# Reading a binder interface, one edit at a time

The most distinctive residue of this site is an arginine in a loop of the target, a positive charge with greasy neighbors. A binder here has to answer the charge and cover the grease at once. The target is a putative pre-16S rRNA nuclease from a member of the Candidatus Saccharibacteria, and the binder is a single chain of 88 residues. Every structure and outcome below is computed, not measured, so experiments might show different effects on binding.

Target sequence: MIRIVMILAIDWGKKRMGCARADARARLPEPFGSFVHDDDIFQQIRSTVKAQQVGIIVVGLPRNMSGEETRQSREVRRFVAELKNQLQCPIVLQDETLTSHYTGELRQRFPHADTDSLAATLILGDYLQSI

Starting binder sequence: NAVTIETDNMFIFAAPDKGENTVLAVMFINYIDKDGKEKMAQITATYDKDKKEYTYSINVEDDEEDLPFDVDEKKKMLEEMIEKKLKQ

A model of the two together, with the target as the first chain:
């Protein structure tokens, strides 16, 4: 029987990053808190990857209504490039949807989760449909 | 339309990367090392759709030559998973 393997999703932000997780087999995404985006961010992520047995990281990539990358997308890519330098864990990008109204449904299921972690949960849920 | 394989000791899935025009296949393998300890290996294949090239990484505590499975065989399995995903 394969040990637990987790998928971790990150909703990047300048000040904070939302976090969500799912068991790779059960595919049930749930919010998993948030990080303060400070000088310790890569160590915080590394510690989480180790503690949660994370096998892959999914980072949201924002795009505008035309499907084009924005200034924020470039910041996300810089963050991901550095994360890849610091971790051995595979890291992939998932296009973010413009469906923020769906966070209301997640709020009912997870009433105590912060907004950033719910956004990460939505990213992970969309990603899980592609695997 | 998931592309996965699961056996008693192995789990594989295909994982697209929407930002890099790549597809990954990720494999987790439980094995017993030479000292009788249970361990898990992770092998990743990445296919670059632009360059049409595969690259690989392995995350394991033991030396590759000491593994009780054929790494090249596992890489081929990962390539087949990616090929299946690409046909979807």

That arginine is the target's R25. In the starting model, the binder met it with a salt bridge from E6 and the aromatic ring of F11, which also packed on the target's A24. Nearby lay the target's M1, R3 and V5. Farther along came I56, P90 and V92, then the strand residues L93 and Q94, and the chain end around Y127, S130 and I131. Each round edited the running best, meaning the best design so far.

## Strand 1 of the binder

Round 1 tested A to F at position 15, on the binder's first strand. The edit was predicted to destabilize the complex, so the starting design remained the running best. A15 had only grazed the target's I56, Y127 and I131. F15 packed on I56, P90, V92 and I131, a clear gain in greasy contact. Elsewhere, though, the binder's F13 lost its packing on I131, and E38 lost its backbone hydrogen bond to R3. The large ring may simply have been too big for the space, costing its neighbors more than it gained.

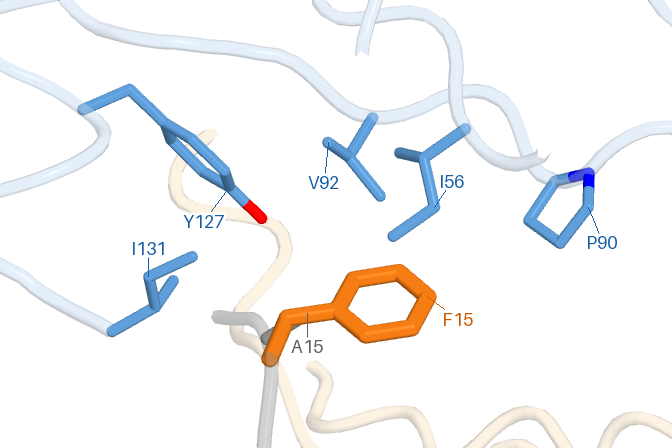
A to F at position 15, with the old side chain in gray, the new one in orange, and target residues I56, P90, V92, Y127 and I131 in blue. These views use one predicted model apiece and draw its polar contacts as dashes; a bond that most other predictions lack is treated as absent in the text.

Round 2 tried M to H at position 10, on the same strand. This edit was expected to hurt badly and was not kept. M10 had made only slight contact with the target's I2, too little to explain so large a loss. The model with H10 gave no reliable placement, so there were no new contacts to interpret.

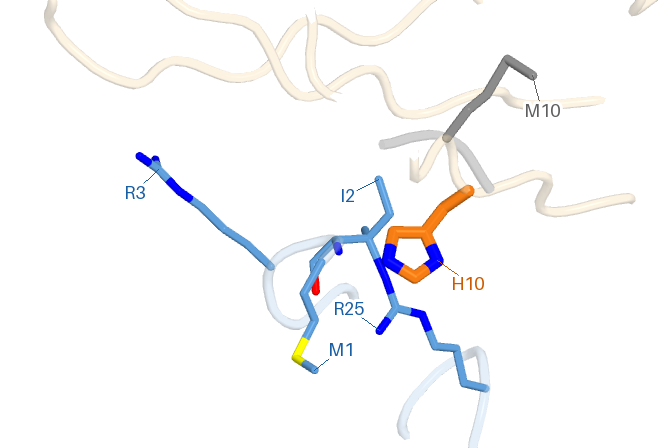
M to H at position 10, laid onto the earlier design's pose, with target residues M1, I2, R3 and R25.

## Strand 2 and the corner of R3, V5 and R25

In round 3 the edit was N to W at position 30, on the binder's second strand. It was predicted to stabilize the complex and became the running best. N30 had used its side chain to hydrogen bond to the backbone of the target's M1, and had packed on I2. W30 gave those up and packed on R3 and V5. The binder's F11 now reached V5 as well, V26 reached P90, and E38 exchanged its backbone hydrogen bond to R3 for a salt bridge with it. A likely reason is that a broad aromatic side chain can cover both a greasy valine and the long side chain of an arginine.

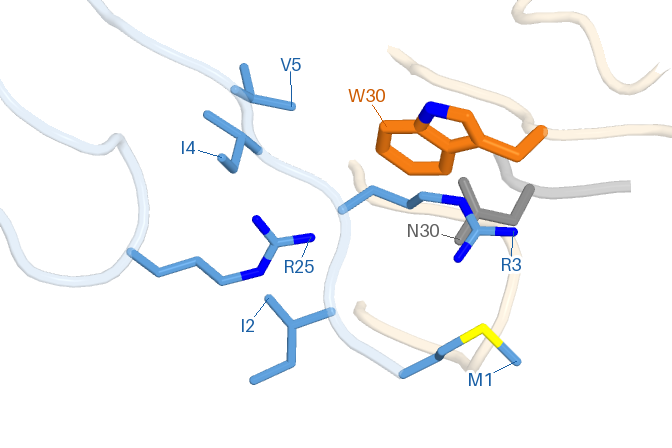
N to W at position 30, with target residues M1, I2, R3, I4, V5 and R25.

Round 4 changed F to M at position 11, on strand 1. A large loss was predicted, and the running best stood. F11 had packed on the target's V5, A24 and R25; M11 kept V5 and R25 but lost A24. The binder's P16 also lost its backbone hydrogen bond to Y127 and its packing on S130. Methionine is greasy too, so the missing aromatic ring is a plausible cause.

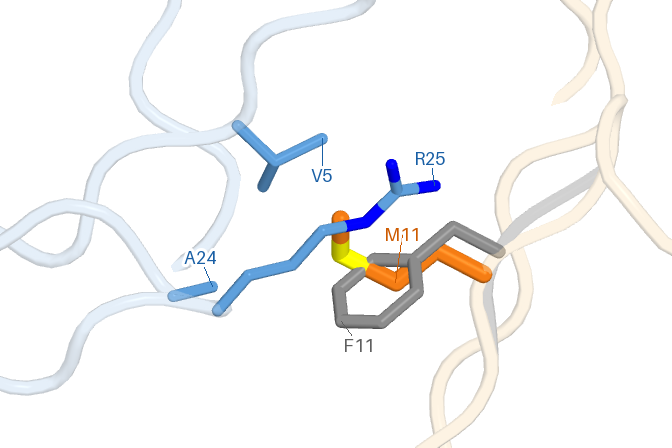
F to M at position 11, with target residues V5, A24 and R25.

Three edits came together in round 5: F to V at position 11, K to D at position 18 in the loop after strand 1, and F to Y at position 28 on strand 2. The set was predicted to destabilize the complex strongly, and it was dropped. V11 kept only R25. K18 had paired backbone to backbone with the target's L93 and packed on Q94. D18 instead used its side chain to hydrogen bond to the backbone of D95, whose own negative charge lay close by. Y28 held its packing on V5 and G55 and added a side-chain hydrogen bond to the backbone of G55, while Q42 lost its own. Like charges repel, so D18 is a reasonable suspect, but the round cannot separate the three.

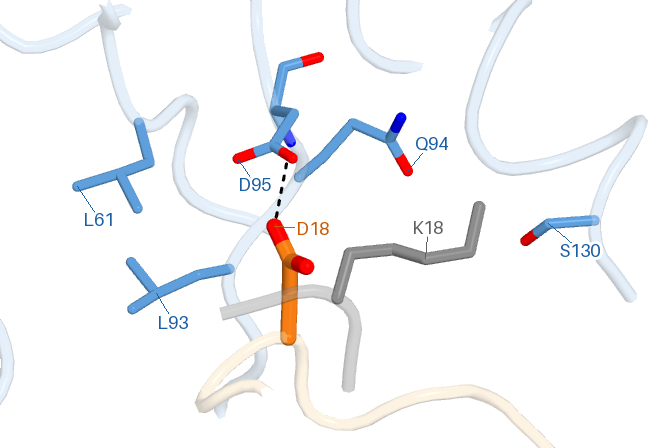
K to D at position 18, with target residues L61, L93, Q94, D95 and S130.

## From I56 and P90 to the chain end

Round 6 combined A to T at position 2, in the binder's opening loop, V to F at position 26 on strand 2, and N to S at position 59 on strand 4. Together they were expected to help, and all three were carried forward. T2 hydrogen bonded to the target's R27 and packed on I131, where A2 had barely reached. V26 had packed on P90; F26 covered I56 too. S59 nearly let go of Q88, which N59 had packed against. The larger greasy surface at position 26 may have contributed, though the credit is shared.

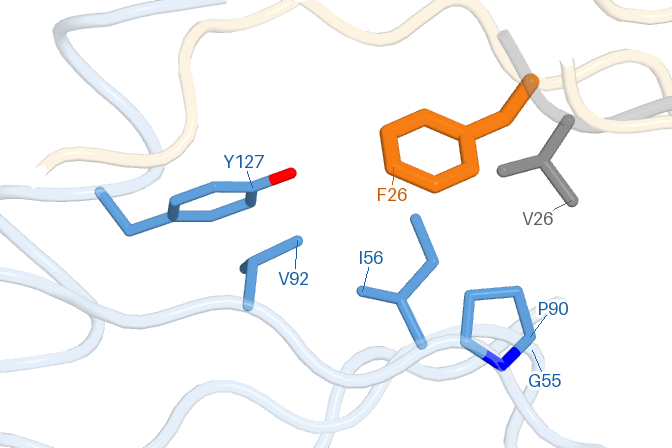
V to F at position 26, with target residues G55, I56, P90, V92 and Y127.

Round 7 made D to V at position 8, F to L at position 13 and K to Q at position 85. The prediction was a severe loss, and the edits were discarded. Before them, D8 had made a backbone hydrogen bond to the target's R3, F13 had packed on I56 and I131, and K85 had hydrogen bonded through its side chain to the backbone of S130. The new model settled on no dependable arrangement, so the blame cannot be divided.

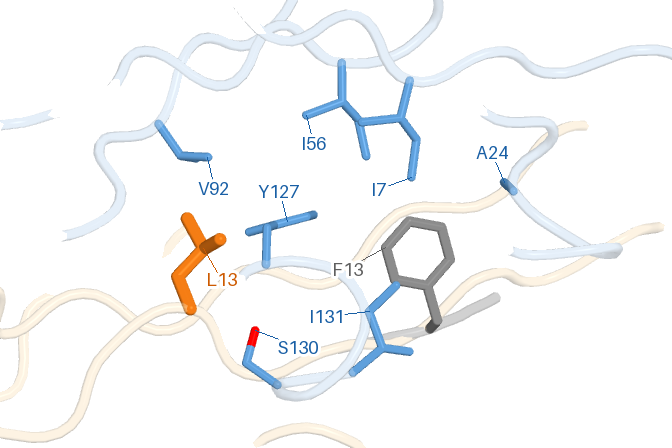
F to L at position 13, laid onto the earlier design's pose, with target residues I7, A24, I56, V92, Y127, S130 and I131.

Round 8 tested S to N at position 59 by itself. It was predicted to leave the complex about as stable as before, and S59 stayed. N59 packed on the target's Q88 again, where S59 had hardly touched it. That contact appears to count for little.

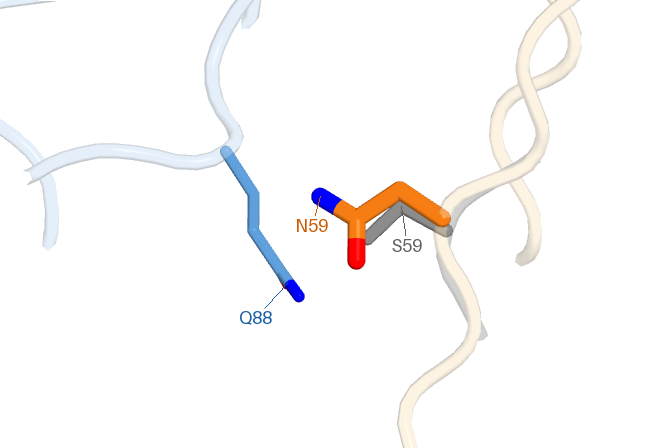
S to N at position 59, with target residue Q88.

## Across strand 2 and into the loop at R77

Round 9 joined E to V at position 6, F to Y at position 26 and F to L at position 28. This combination was expected to hurt a great deal, and the running best was unchanged. E6 had held its salt bridge with the target's R25, F26 had packed on I56 and P90, and F28 on V5 and G55. None of the three new side chains had a trustworthy placement. Valine cannot answer R25's charge, which may be part of the cause.

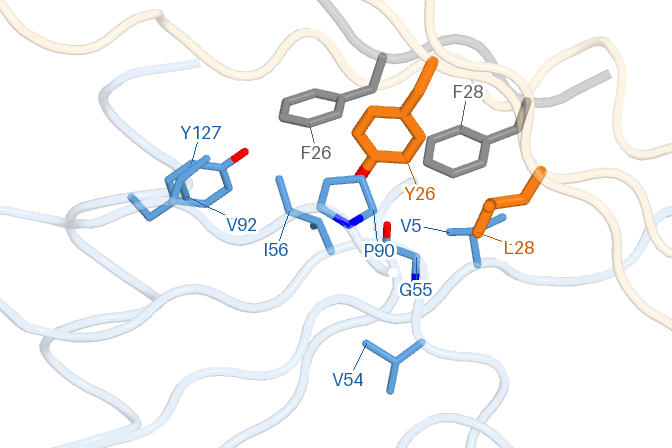
F to Y at position 26 and F to L at position 28, with target residues V5, V54, G55, I56, P90, V92 and Y127.

Round 10 changed G to A at position 19, in the loop after strand 1. Little difference was predicted, and G19 stayed. The edit lost G19's backbone hydrogen bond to the target's R77, K18's contacts with L93 and Q94, and D17's packing on V92. In return, A19 and E20 both packed on L93. These gains and losses may roughly have cancelled.

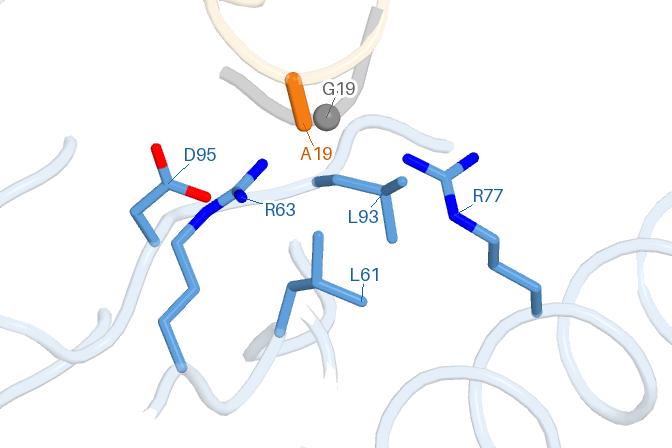
G to A at position 19, with target residues L61, R63, R77, L93 and D95.

## Position 26 and its companions

Round 11 brought T to A at position 2, F to Y at position 26 and S to N at position 59. The trio was predicted to stabilize the complex and became the running best. Two of the edits restored starting residues. A2 gave up the hydrogen bond to the target's R27 but still packed on I131. Y26 kept the packing on I56 and P90, and N59 only brushed Q88. The listed contacts do not explain the gain.

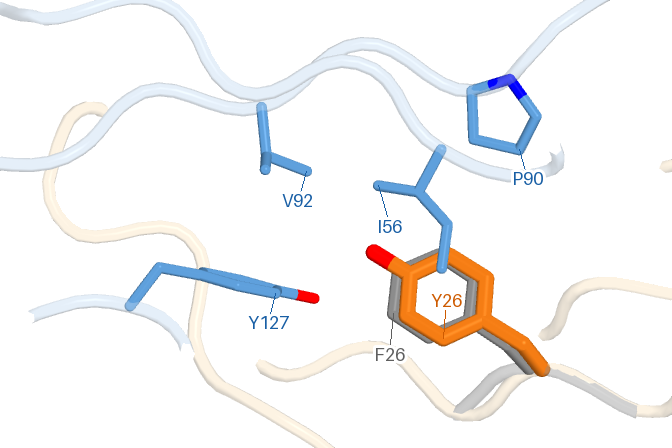
F to Y at position 26, with target residues I56, P90, V92 and Y127.

Round 12 paired Y to F at position 26 with E to D at position 6 and N to R at position 9. These edits were expected to hurt, and they were not kept. D6 preserved both the packing and the salt bridge with the target's R25, and F26 held I56 and P90. A2 lost its packing on I131. R9 sat near R3, as N9 had, so a second positive charge there may have been unwelcome, but the cause is not isolated.

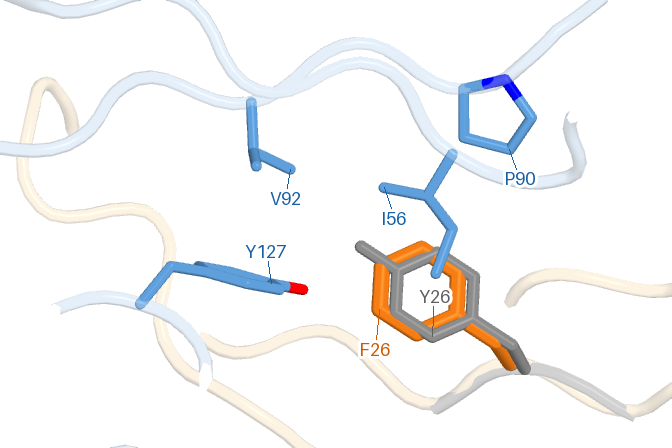
Y to F at position 26, with target residues I56, P90, V92 and Y127.

## Strand 1 again, with the loops at its ends

Round 13 put F to Y at position 13, A to V at position 15 and E to N at position 38 into one design. It was predicted to destabilize the complex strongly, leaving the running best in place. F13 had packed on the target's I56 and I131, A15 on Y127 and I131, and E38 on M1 while holding its salt bridge with R3. The new model was too uncertain to show what replaced them. Asparagine carries no charge to offer R3, one possible factor among three.

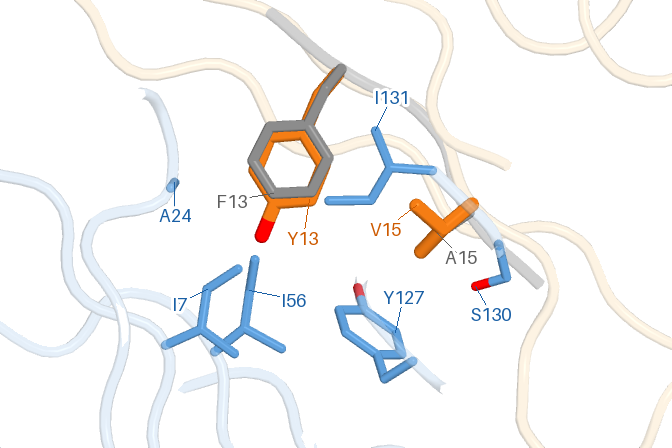
F to Y at position 13 and A to V at position 15, laid onto the earlier design's pose, with target residues I7, A24, I56, Y127, S130 and I131.

Round 14 grouped A to G at position 2, F to H at position 13 and D to I at position 17. A heavy loss was predicted, and nothing was carried forward. D17 had packed on the target's V92 and hydrogen bonded through its side chain to the backbone of L93. Isoleucine's side chain cannot form that bond, which may have mattered. Again no confident placement emerged.

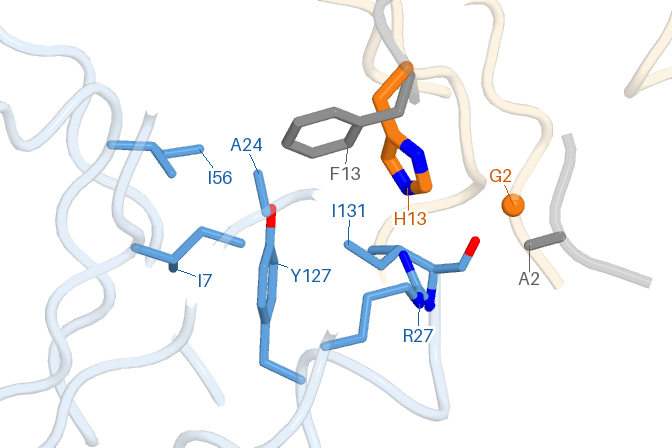
F to H at position 13 and A to G at position 2, with target residues I7, A24, R27, I56, Y127 and I131.

Round 15 used P to M at position 16, G to Y at position 19 and W to G at position 30. The complex was expected to suffer greatly, and the edits were rejected. Y19 hydrogen bonded to the target's R63 and D95 and packed on L93. M16 lost P16's packing on S130, while G30 barely met I2 and R3, where W30 had covered M1, R3, V5 and R25. The whole pose shifted. Glycine has no side chain to replace that cover, a likely part of the loss.

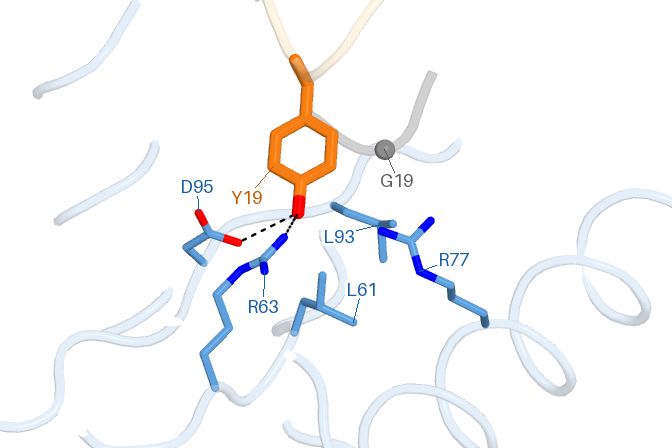
G to Y at position 19, with the old binder laid onto the new pose and target residues L61, R63, R77, L93 and D95.

Round 16 combined A to S at position 2, D to K at position 8 and Q to S at position 42 on strand 3. It was predicted to destabilize the complex severely, and the running best held. S2 exchanged packing on the target's I131 for a hydrogen bond to R27. K8 kept the backbone hydrogen bond to R3 but brought a positive charge toward a positive residue. Q42's side chain had bonded to the backbone of G55 and packed there; S42 made no steady contact. Any of these could have contributed.

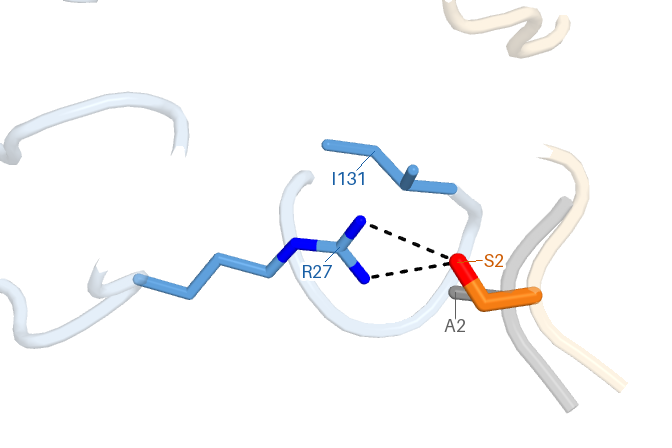
A to S at position 2, with target residues R27 and I131.

## The design that remained

The best design was the one from round 11, predicted to be far more stable in complex than the start. Since positions 2 and 59 had returned to their starting residues, it differed from the start only by V to Y at position 26 and N to W at position 30.

Final binder sequence: NAVTIETDNMFIFAAPDKGENTVLAYMFIWYIDKDGKEKMAQITATYDKDKKEYTYSINVEDDEEDLPFDVDEKKKMLEEMIEKKLKQ

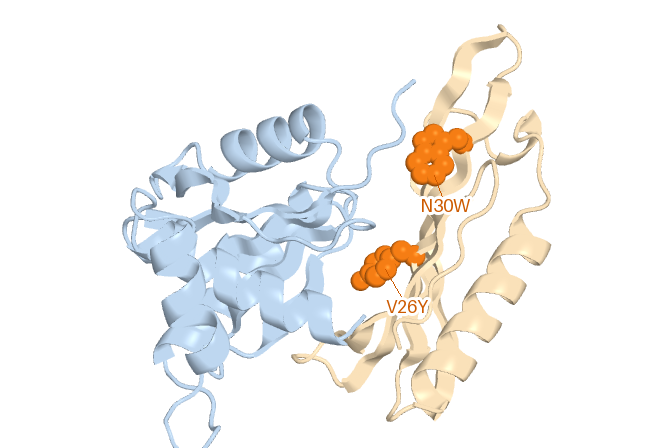
The whole final complex, with the target in pale blue, the binder in pale orange, and side chains that differ from the start as orange spheres.

## What this target wants from a binder

Around the target's R3, V5 and R25, the predictions favor broad aromatics backed by negative charge. W30 helped on its own, and F11 lost badly to methionine. E6 and E38 supply the salt bridges; the edits that removed their charge fared poorly, though always in company.

Over I56 and P90, the predictions favor an aromatic at position 26. Tyrosine has the best support: the designs kept after rounds 3 and 11 differ only by V to Y there. Its edge over phenylalanine was never tested alone. F13, beside I56 and I131, is best left as it is, since leucine, tyrosine and histidine all appeared in failing sets. Position 15 seems to want a small residue, because phenylalanine hurt by itself.

Along L93 and Q94, keeping K18 and D17 looks prudent, as does avoiding extra negative charge near D95. Q42 is worth keeping for G55. Positions 19 and 59 tolerated the small changes tested alone, so they offer some freedom, but little expected gain.